Designing a nanobody against a DUF1971 domain protein

A histidine on a surface loop, flanked by alanine and serine, marks the site studied here on a DUF1971 domain-containing protein from Sphingomonadales. Beside it lie a short helix and a stretch carrying two prolines and a phenylalanine. Nothing here was measured: every structure and every effect on binding is a prediction.

Target sequence: MTEPYKSTPEFDQDSLPDALRKAHSTKEGVWGLLVVGKGAVRLVFHEPRREVSVRPGQPAVIPPQAVHHVETDGPMLMHVEFHTHDPSSAAG

Starting nanobody: EVQLVESGGGLVQAGGSLRLSCAASGFTVDDYQMTWYRQAPGKEREWVAAILYGGITAYADSVKGRFTISRDNSKNTVYLQMNSLKPEDTAVYYCNVFEIDDHGRVIEYWGQGTQVTVSS

Predicted starting complex, target first:
Amino acid sequence: MTEPYKSTPEFDQDSLPDALRKAHSTKEGVWGLLVVGKGAVRLVFHEPRREVSVRPGQPAVIPPQAVHHVETDGPMLMHVEFHTHDPSSAAG
Amino acid sequence: EVQLVESGGGLVQAGGSLRLSCAASGFTVDDYQMTWYRQAPGKEREWVAAILYGGITAYADSVKGRFTISRDNSKNTVYLQMNSLKPEDTAVYYCNVFEIDDHGRVIEYWGQGTQVTVSS
Repeated sequence: MTEPYKSTPEFDQDSLPDALRKAHSTKEGVWGLLVVGKGAVRLVFHEPRREVSVRPGQPAVIPPQAVHHVETDGPMLMHVEFHTHDPSSAAG
Repeated sequence: EVQLVESGGGLVQAGGSLRLSCAASGFTVDDYQMTWYRQAPGKEREWVAAILYGGITAYADSVKGRFTISRDNSKNTVYLQMNSLKPEDTAVYYCNVFEIDDHGRVIEYWGQGTQVTVSS
């Protein structure tokens, strides 16, 4: 994993901003990494449509400009890291 | 100072068209994701359409094929072209932008809204 250049604060199911619950993306060249500290969230990509259940220890990569949103189902803690390269290991 | 000013609303017959404008100041519309929401009386605010990074657009199912979001960077303005309007499209339409600051905080800005009324 590379080091992020910035990260959101930690959000729970009440503090997750509405903007992240609706269709959005990152800028060109900007990779997101959705990190769950407790519980789970559902990361929904729009095209092609697919859903990823994100749990502690299994962060999810959001490629540049991929349209997505986050859904919650009960208590959770999450944050998003921002990277200039694919944050997954070089094993990829 | 970030400001968003919506215009172009009005009264229109069902089946008609309107183009809404969102004039932005304090930032460059091309550098952000811009969103239209609407709110009808007694209802919750509804996400309608967004123009995202790279010019990628997204629409609510209720407006797909009828509404088109676009932007004109030379005028720092985002548009919502609304065709085949229905009475259920009656609402106050709001322009919205959000940013993620250097500390990762999500900050949203809203316009005052413009009324669209579609008569049957």

Residues are numbered sequentially along each chain, without an antibody scheme. At the start, the binder's Gln33 in CDR1 lay against target His24 and hydrogen-bonded to Ser25, while framework Trp47 met Lys22 and Ala23. In CDR2, Leu52 touched target Ala23, His24 and Val67, and Tyr53 covered Ser25 through Lys27. In CDR3, Phe98 met target Ala19 and His24, and the backbones of Ile100 and Asp101 bonded to target Lys6. Each step changed the best design so far and was compared with it.

With I56R/V106P, predicted binding was stronger, and both changes were carried forward. In CDR2, Arg56 rested on target Val67, which isoleucine had only grazed. In CDR3, valine had met only target Pro17, whereas Pro106 also reached Pro9 and Phe11, a nonpolar patch suited to its ring. Binder Phe98 traded His24 for Pro17 and Leu20, and Gln33 lost a bond to Ser25. This step alone could not divide the credit.

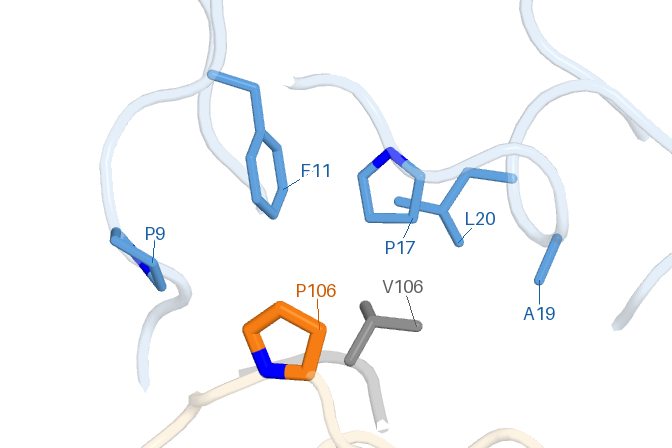
V106P beside target Pro9, Phe11 and Pro17, with the old side chain gray, the new one orange and target residues blue. The close-ups each come from a single predicted structure, whose polar contacts are dashed; the text counts only contacts that most of the models share.

L52R/R56S made predicted binding much weaker. No reliable pose emerged, so the new contacts were unknown. Putting a long, charged arginine where leucine had fitted against target Ala23, His24 and Val67 may have been disruptive, as may shortening the side chain that leaned on Val67.

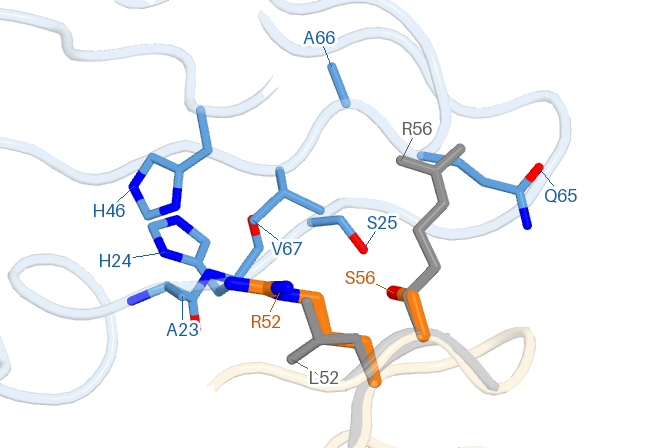
L52R/R56S laid onto the earlier design's pose, near target Ala23, His24 and Val67.

After F98L/D101R, the modelled interface deteriorated sharply. Leu98 kept target Pro17 but lost Ala19 and Leu20, perhaps being too small to span them. Arg101 lost the backbone bond to target Lys6 and brought a positive charge near that lysine. Either change could have been responsible.

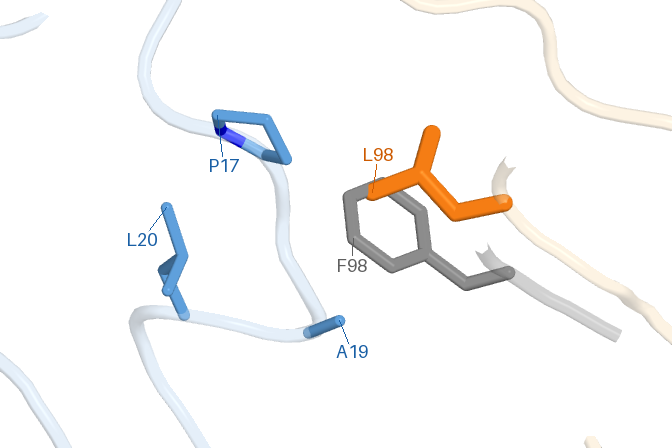
F98L with target Pro17, Ala19 and Leu20.

The R56K/G104M variant was expected to be a weaker binder. Lysine still rested on target Val67, and Met104 in CDR3, like glycine, only skimmed Lys6 through Pro9. The differences lay elsewhere: binder Phe98 left Leu20 for His24, and Gln33 exchanged its bond to Ser25 for bonds to Ala23 and His24.

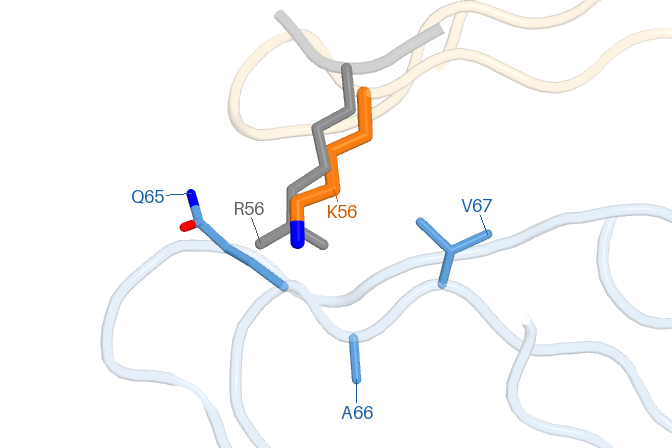
R56K beside target Gln65, Ala66 and Val67.

Predicted binding was far weaker with Q33G/F98M, and the complex could not be modelled with confidence. Glycine removed the side chain that had met target His24 and Ser25, while flexible methionine replaced the ring on Pro17, Ala19 and Leu20. Two anchors were probably disturbed at once.

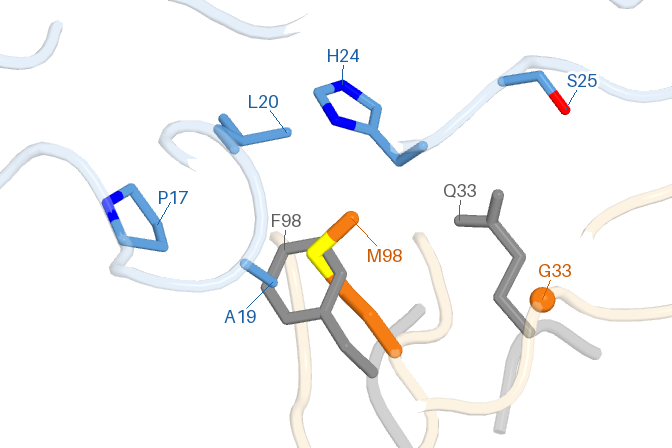
Q33G/F98M with target Pro17, Ala19, Leu20, His24 and Ser25.

L52Y/F98M also gave a much weaker predicted binder, again without a dependable pose. Tyrosine may have been too bulky for leucine's place against target Ala23, His24 and Val67, but the accompanying loss of the Phe98 ring left the cause open.

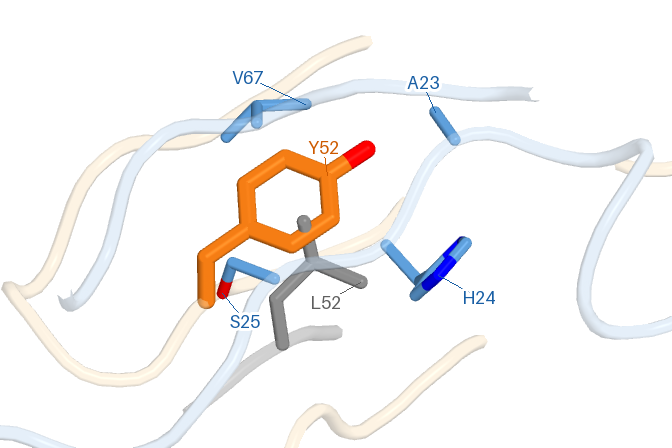
L52Y near target Ala23, His24, Ser25 and Val67.

Y53F left predicted binding about the same and was not kept. Phenylalanine covered target Ser25, Thr26 and Lys27 just as tyrosine had, suggesting that the hydroxyl added little. Binder Gln33 shifted its hydrogen bond from the backbone of Ser25 to that of Ala23.

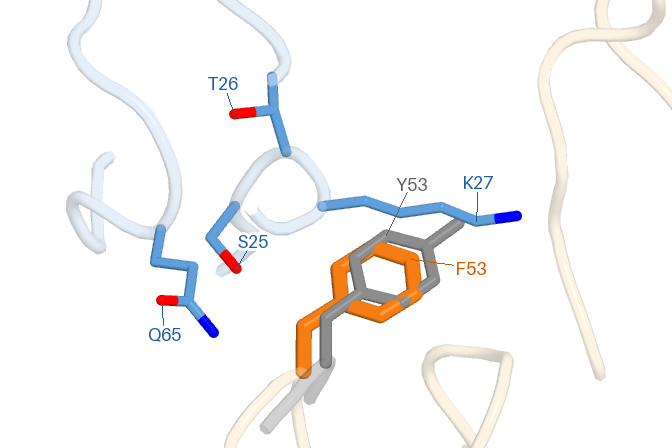
Y53F against target Ser25, Thr26 and Lys27.

With Q33E/D102E, the modelled interface improved, and this became the best design so far. Glu33 kept the contact with target His24 and the bond to the Ser25 backbone, and added a bond to the serine's side chain. A carboxylate can accept hydrogen bonds from both a backbone amide and a hydroxyl, making it the likelier contributor, though it was not tested alone. Position 102 in CDR3 only brushed target Lys6 before and after.

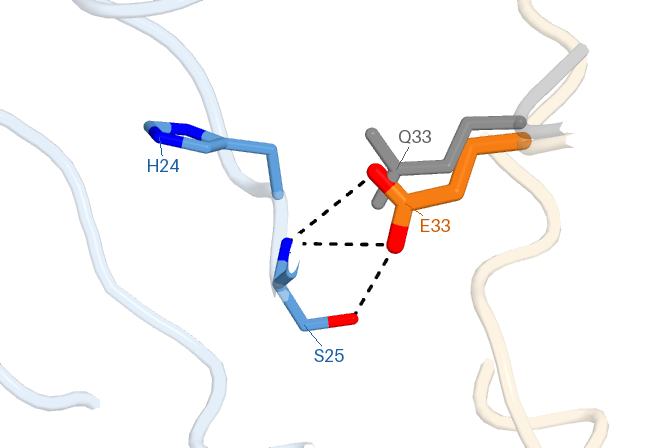
Q33E beside target His24 and Ser25.

Y53N/F98Y made the modelled interface deteriorate greatly. Asn53 hydrogen-bonded to target Ser25 and still touched Thr26 and Lys27, but Tyr98 gave up Pro17 and Leu20, resting on Ala19 and His24. The added hydroxyl may have suited that nonpolar patch poorly, although losing the ring at 53 could also have mattered.

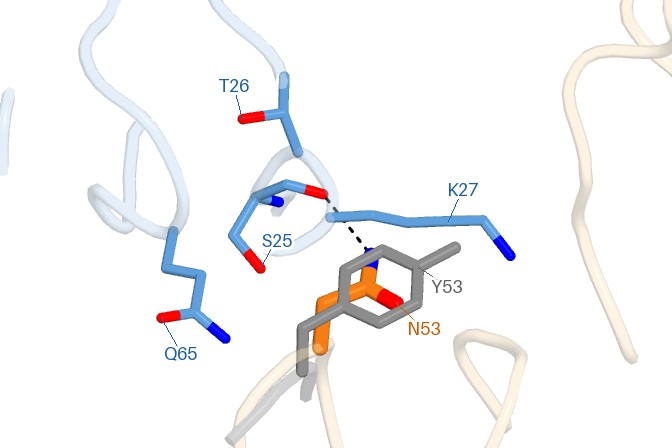
Y53N with target Ser25, Thr26 and Lys27.

The E33Q/F98I design was expected to be a far weaker binder. Gln33 lost both bonds to target Ser25 and bonded to the Ala23 backbone instead. Ile98 retained only Ala19, suggesting that its short, branched shape could not match the reach of a phenyl ring.

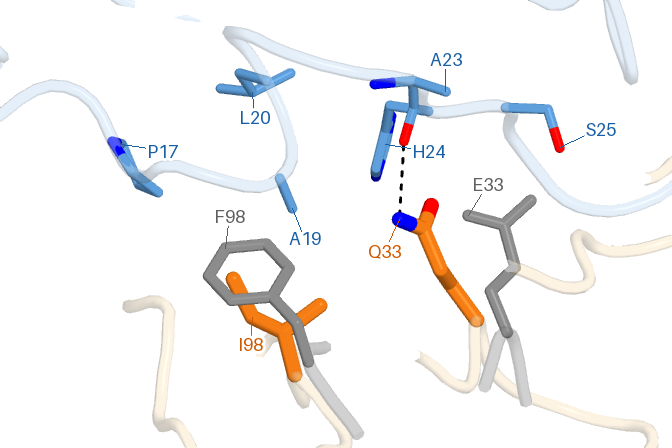
E33Q/F98I with target Pro17, Ala19, Leu20, Ala23, His24 and Ser25.

For L52V/E102W, predicted binding was much weaker. The shorter Val52 kept target Ala23 and His24 and picked up Ser25, but no longer reached Val67. Trp102 found no more than a glancing contact with target Lys6, so its large ring seemed to offer nothing in return for the lost negative charge.

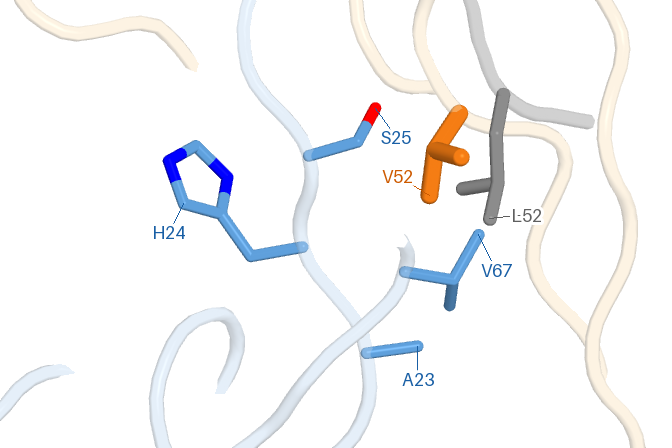
L52V among target Ala23, His24, Ser25 and Val67.

The modelled interface deteriorated markedly with E33Y/R56I. Tyr33 spread over target Ala19, Ala23 and His24 and bonded to the Ala23 backbone, but gave up both bonds to Ser25. Binder Leu52 lost Ala23 and Phe98 lost Leu20, as though the ring had crowded its neighbours. Ile56 still touched target Val67.

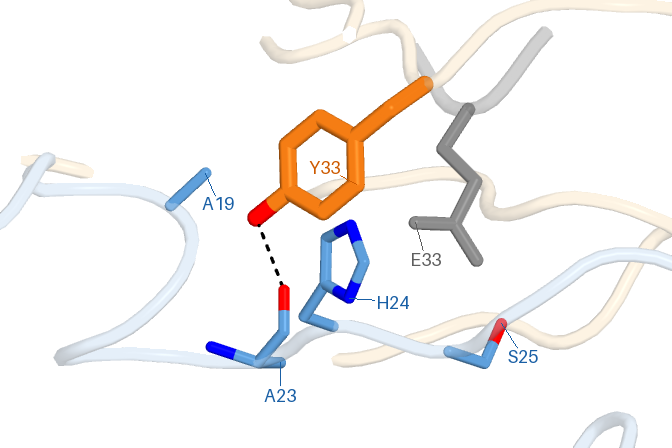
E33Y near target Ala19, Ala23, His24 and Ser25.

E33H/E102D yielded a much weaker predicted binder. His33 touched target His24 but made no hydrogen bond to Ser25. Asp102 kept both the charge and the faint contact with target Lys6, so the lost serine bonds were the more plausible cause.

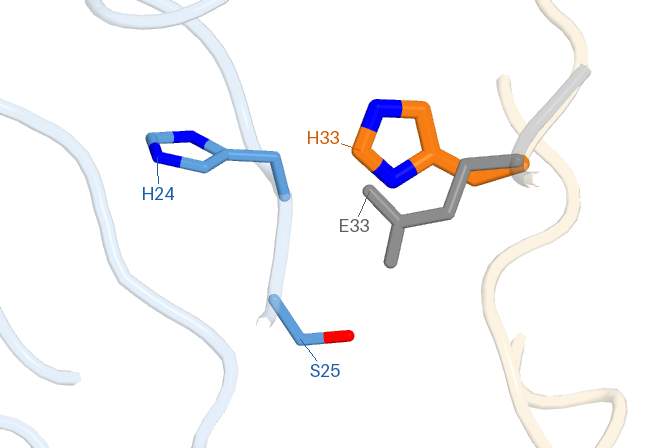
E33H beside target His24 and Ser25.

Under L52V/P106V, predicted binding became far weaker. Val52 made only slight contact with the target residues that leucine had lain against. Val106 kept target Pro17 but lost Pro9 and Phe11, and binder Phe98 slipped off Pro17 and Leu20. Packing thus loosened in both CDR2 and CDR3.

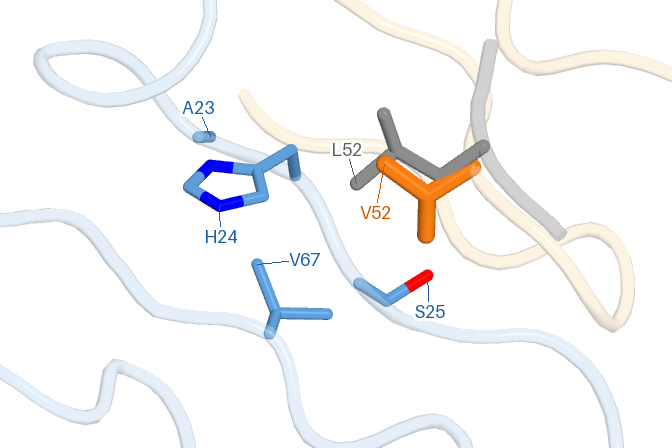
L52V with target Ala23, His24, Ser25 and Val67.

G104D/P106L caused a large deterioration in the modelled interface. Asp104 gained a bond to the backbone of target Ser7, and Leu106 held Pro9 and Phe11 but lost Pro17. Binder Phe98 lost Pro17 and Leu20, and Asp101 its bond to Lys6. Glycine and proline both strongly influence backbone shape, so replacing them may have reshaped CDR3.

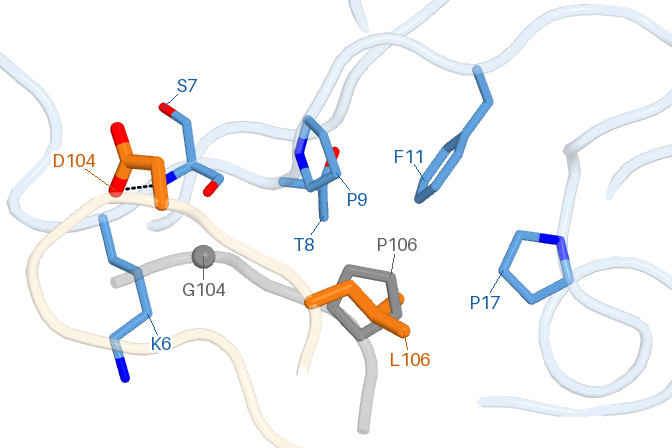
G104D/P106L along target Lys6, Ser7, Pro9, Phe11 and Pro17.

P106V alone made predicted binding weaker. Valine again met only target Pro17, while binder Phe98 left Pro17 and Leu20, and Ile100 left Thr8. This isolated the proline's benefit, which probably came from both its own packing and the positioning of its neighbours. The milder loss than with L52V/P106V also implied that valine at 52 carried its own cost.

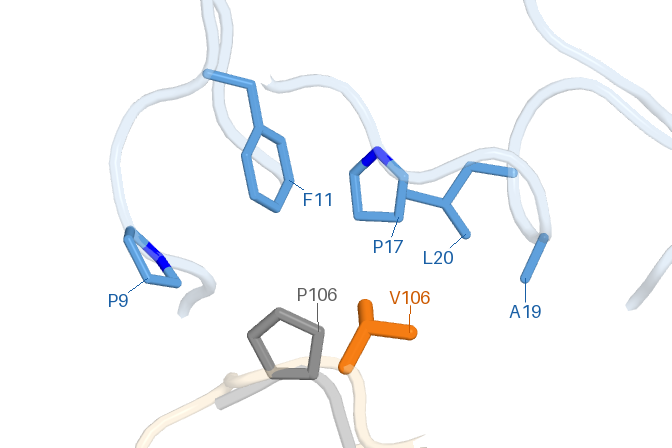
P106V with target Pro9, Phe11, Pro17, Ala19 and Leu20.

The E99Y variant was expected to be a stronger binder, and the change was kept. Neither glutamate nor tyrosine at this CDR3 position touched the target consistently, so the contacts did not explain the gain. An effect on the loop's shape or charge was possible.

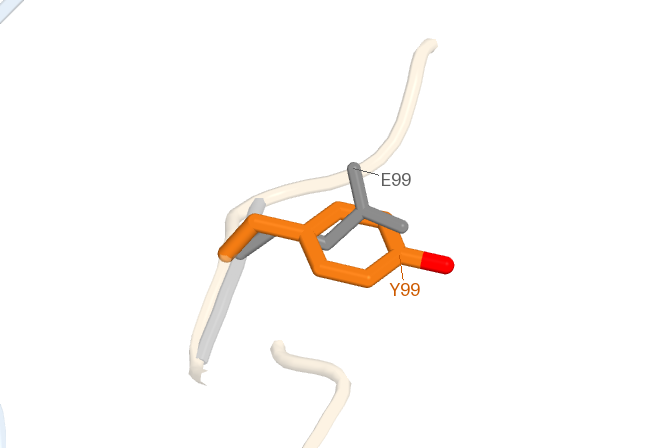
E99Y, with no target residue close enough to be drawn.

The best design overall carried Q33E/I56R/E99Y/D102E/V106P. Its interface was modelled with confidence, and its predicted binding was far stronger than that of the starting nanobody.

Final nanobody: EVQLVESGGGLVQAGGSLRLSCAASGFTVDDYEMTWYRQAPGKEREWVAAILYGGRTAYADSVKGRFTISRDNSKNTVYLQMNSLKPEDTAVYYCNVFYIDEHGRPIEYWGQGTQVTVSS

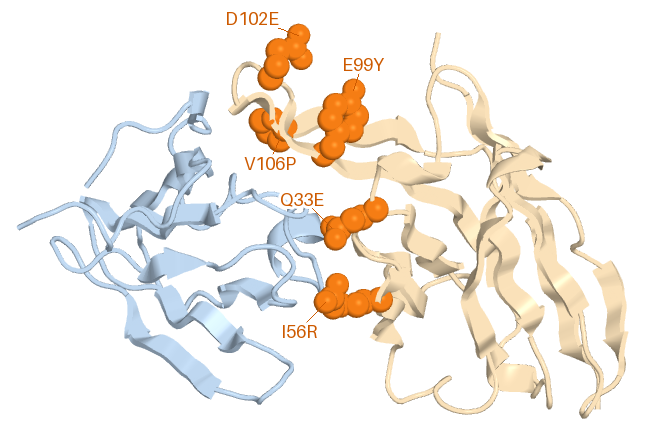
The whole final complex, with the target pale blue, the binder pale orange and side chains that differ from the start as orange spheres.

For this target, the predictions favor nonpolar rings on one side of the site and well-placed hydrogen bonds on the other. Binder Pro106 suited target Pro9, Phe11 and Pro17, and Phe98 suited Pro17, Ala19 and Leu20. Glu33 supplied a carboxylate for target Ser25, Leu52 had the length to bridge His24 and Val67, and either tyrosine or phenylalanine at 53 covered Ser25 through Lys27. Binder Trp47 on Lys22 and Ala23, Arg56 on Val67, and the backbone bonds from positions 100 and 101 to Lys6 completed the interface, with Tyr99 apparently helping indirectly.

The predictions argue against replacing binder Phe98, Leu52 or Gly104, putting a ring or glycine at 33, or exchanging Pro106 for a branched side chain. Most of those warnings came from paired changes and remain tentative, with only proline over valine at 106 tested alone. Above all, they discourage seeking a new hydrogen bond at the expense of the packing on target Pro17 and Leu20.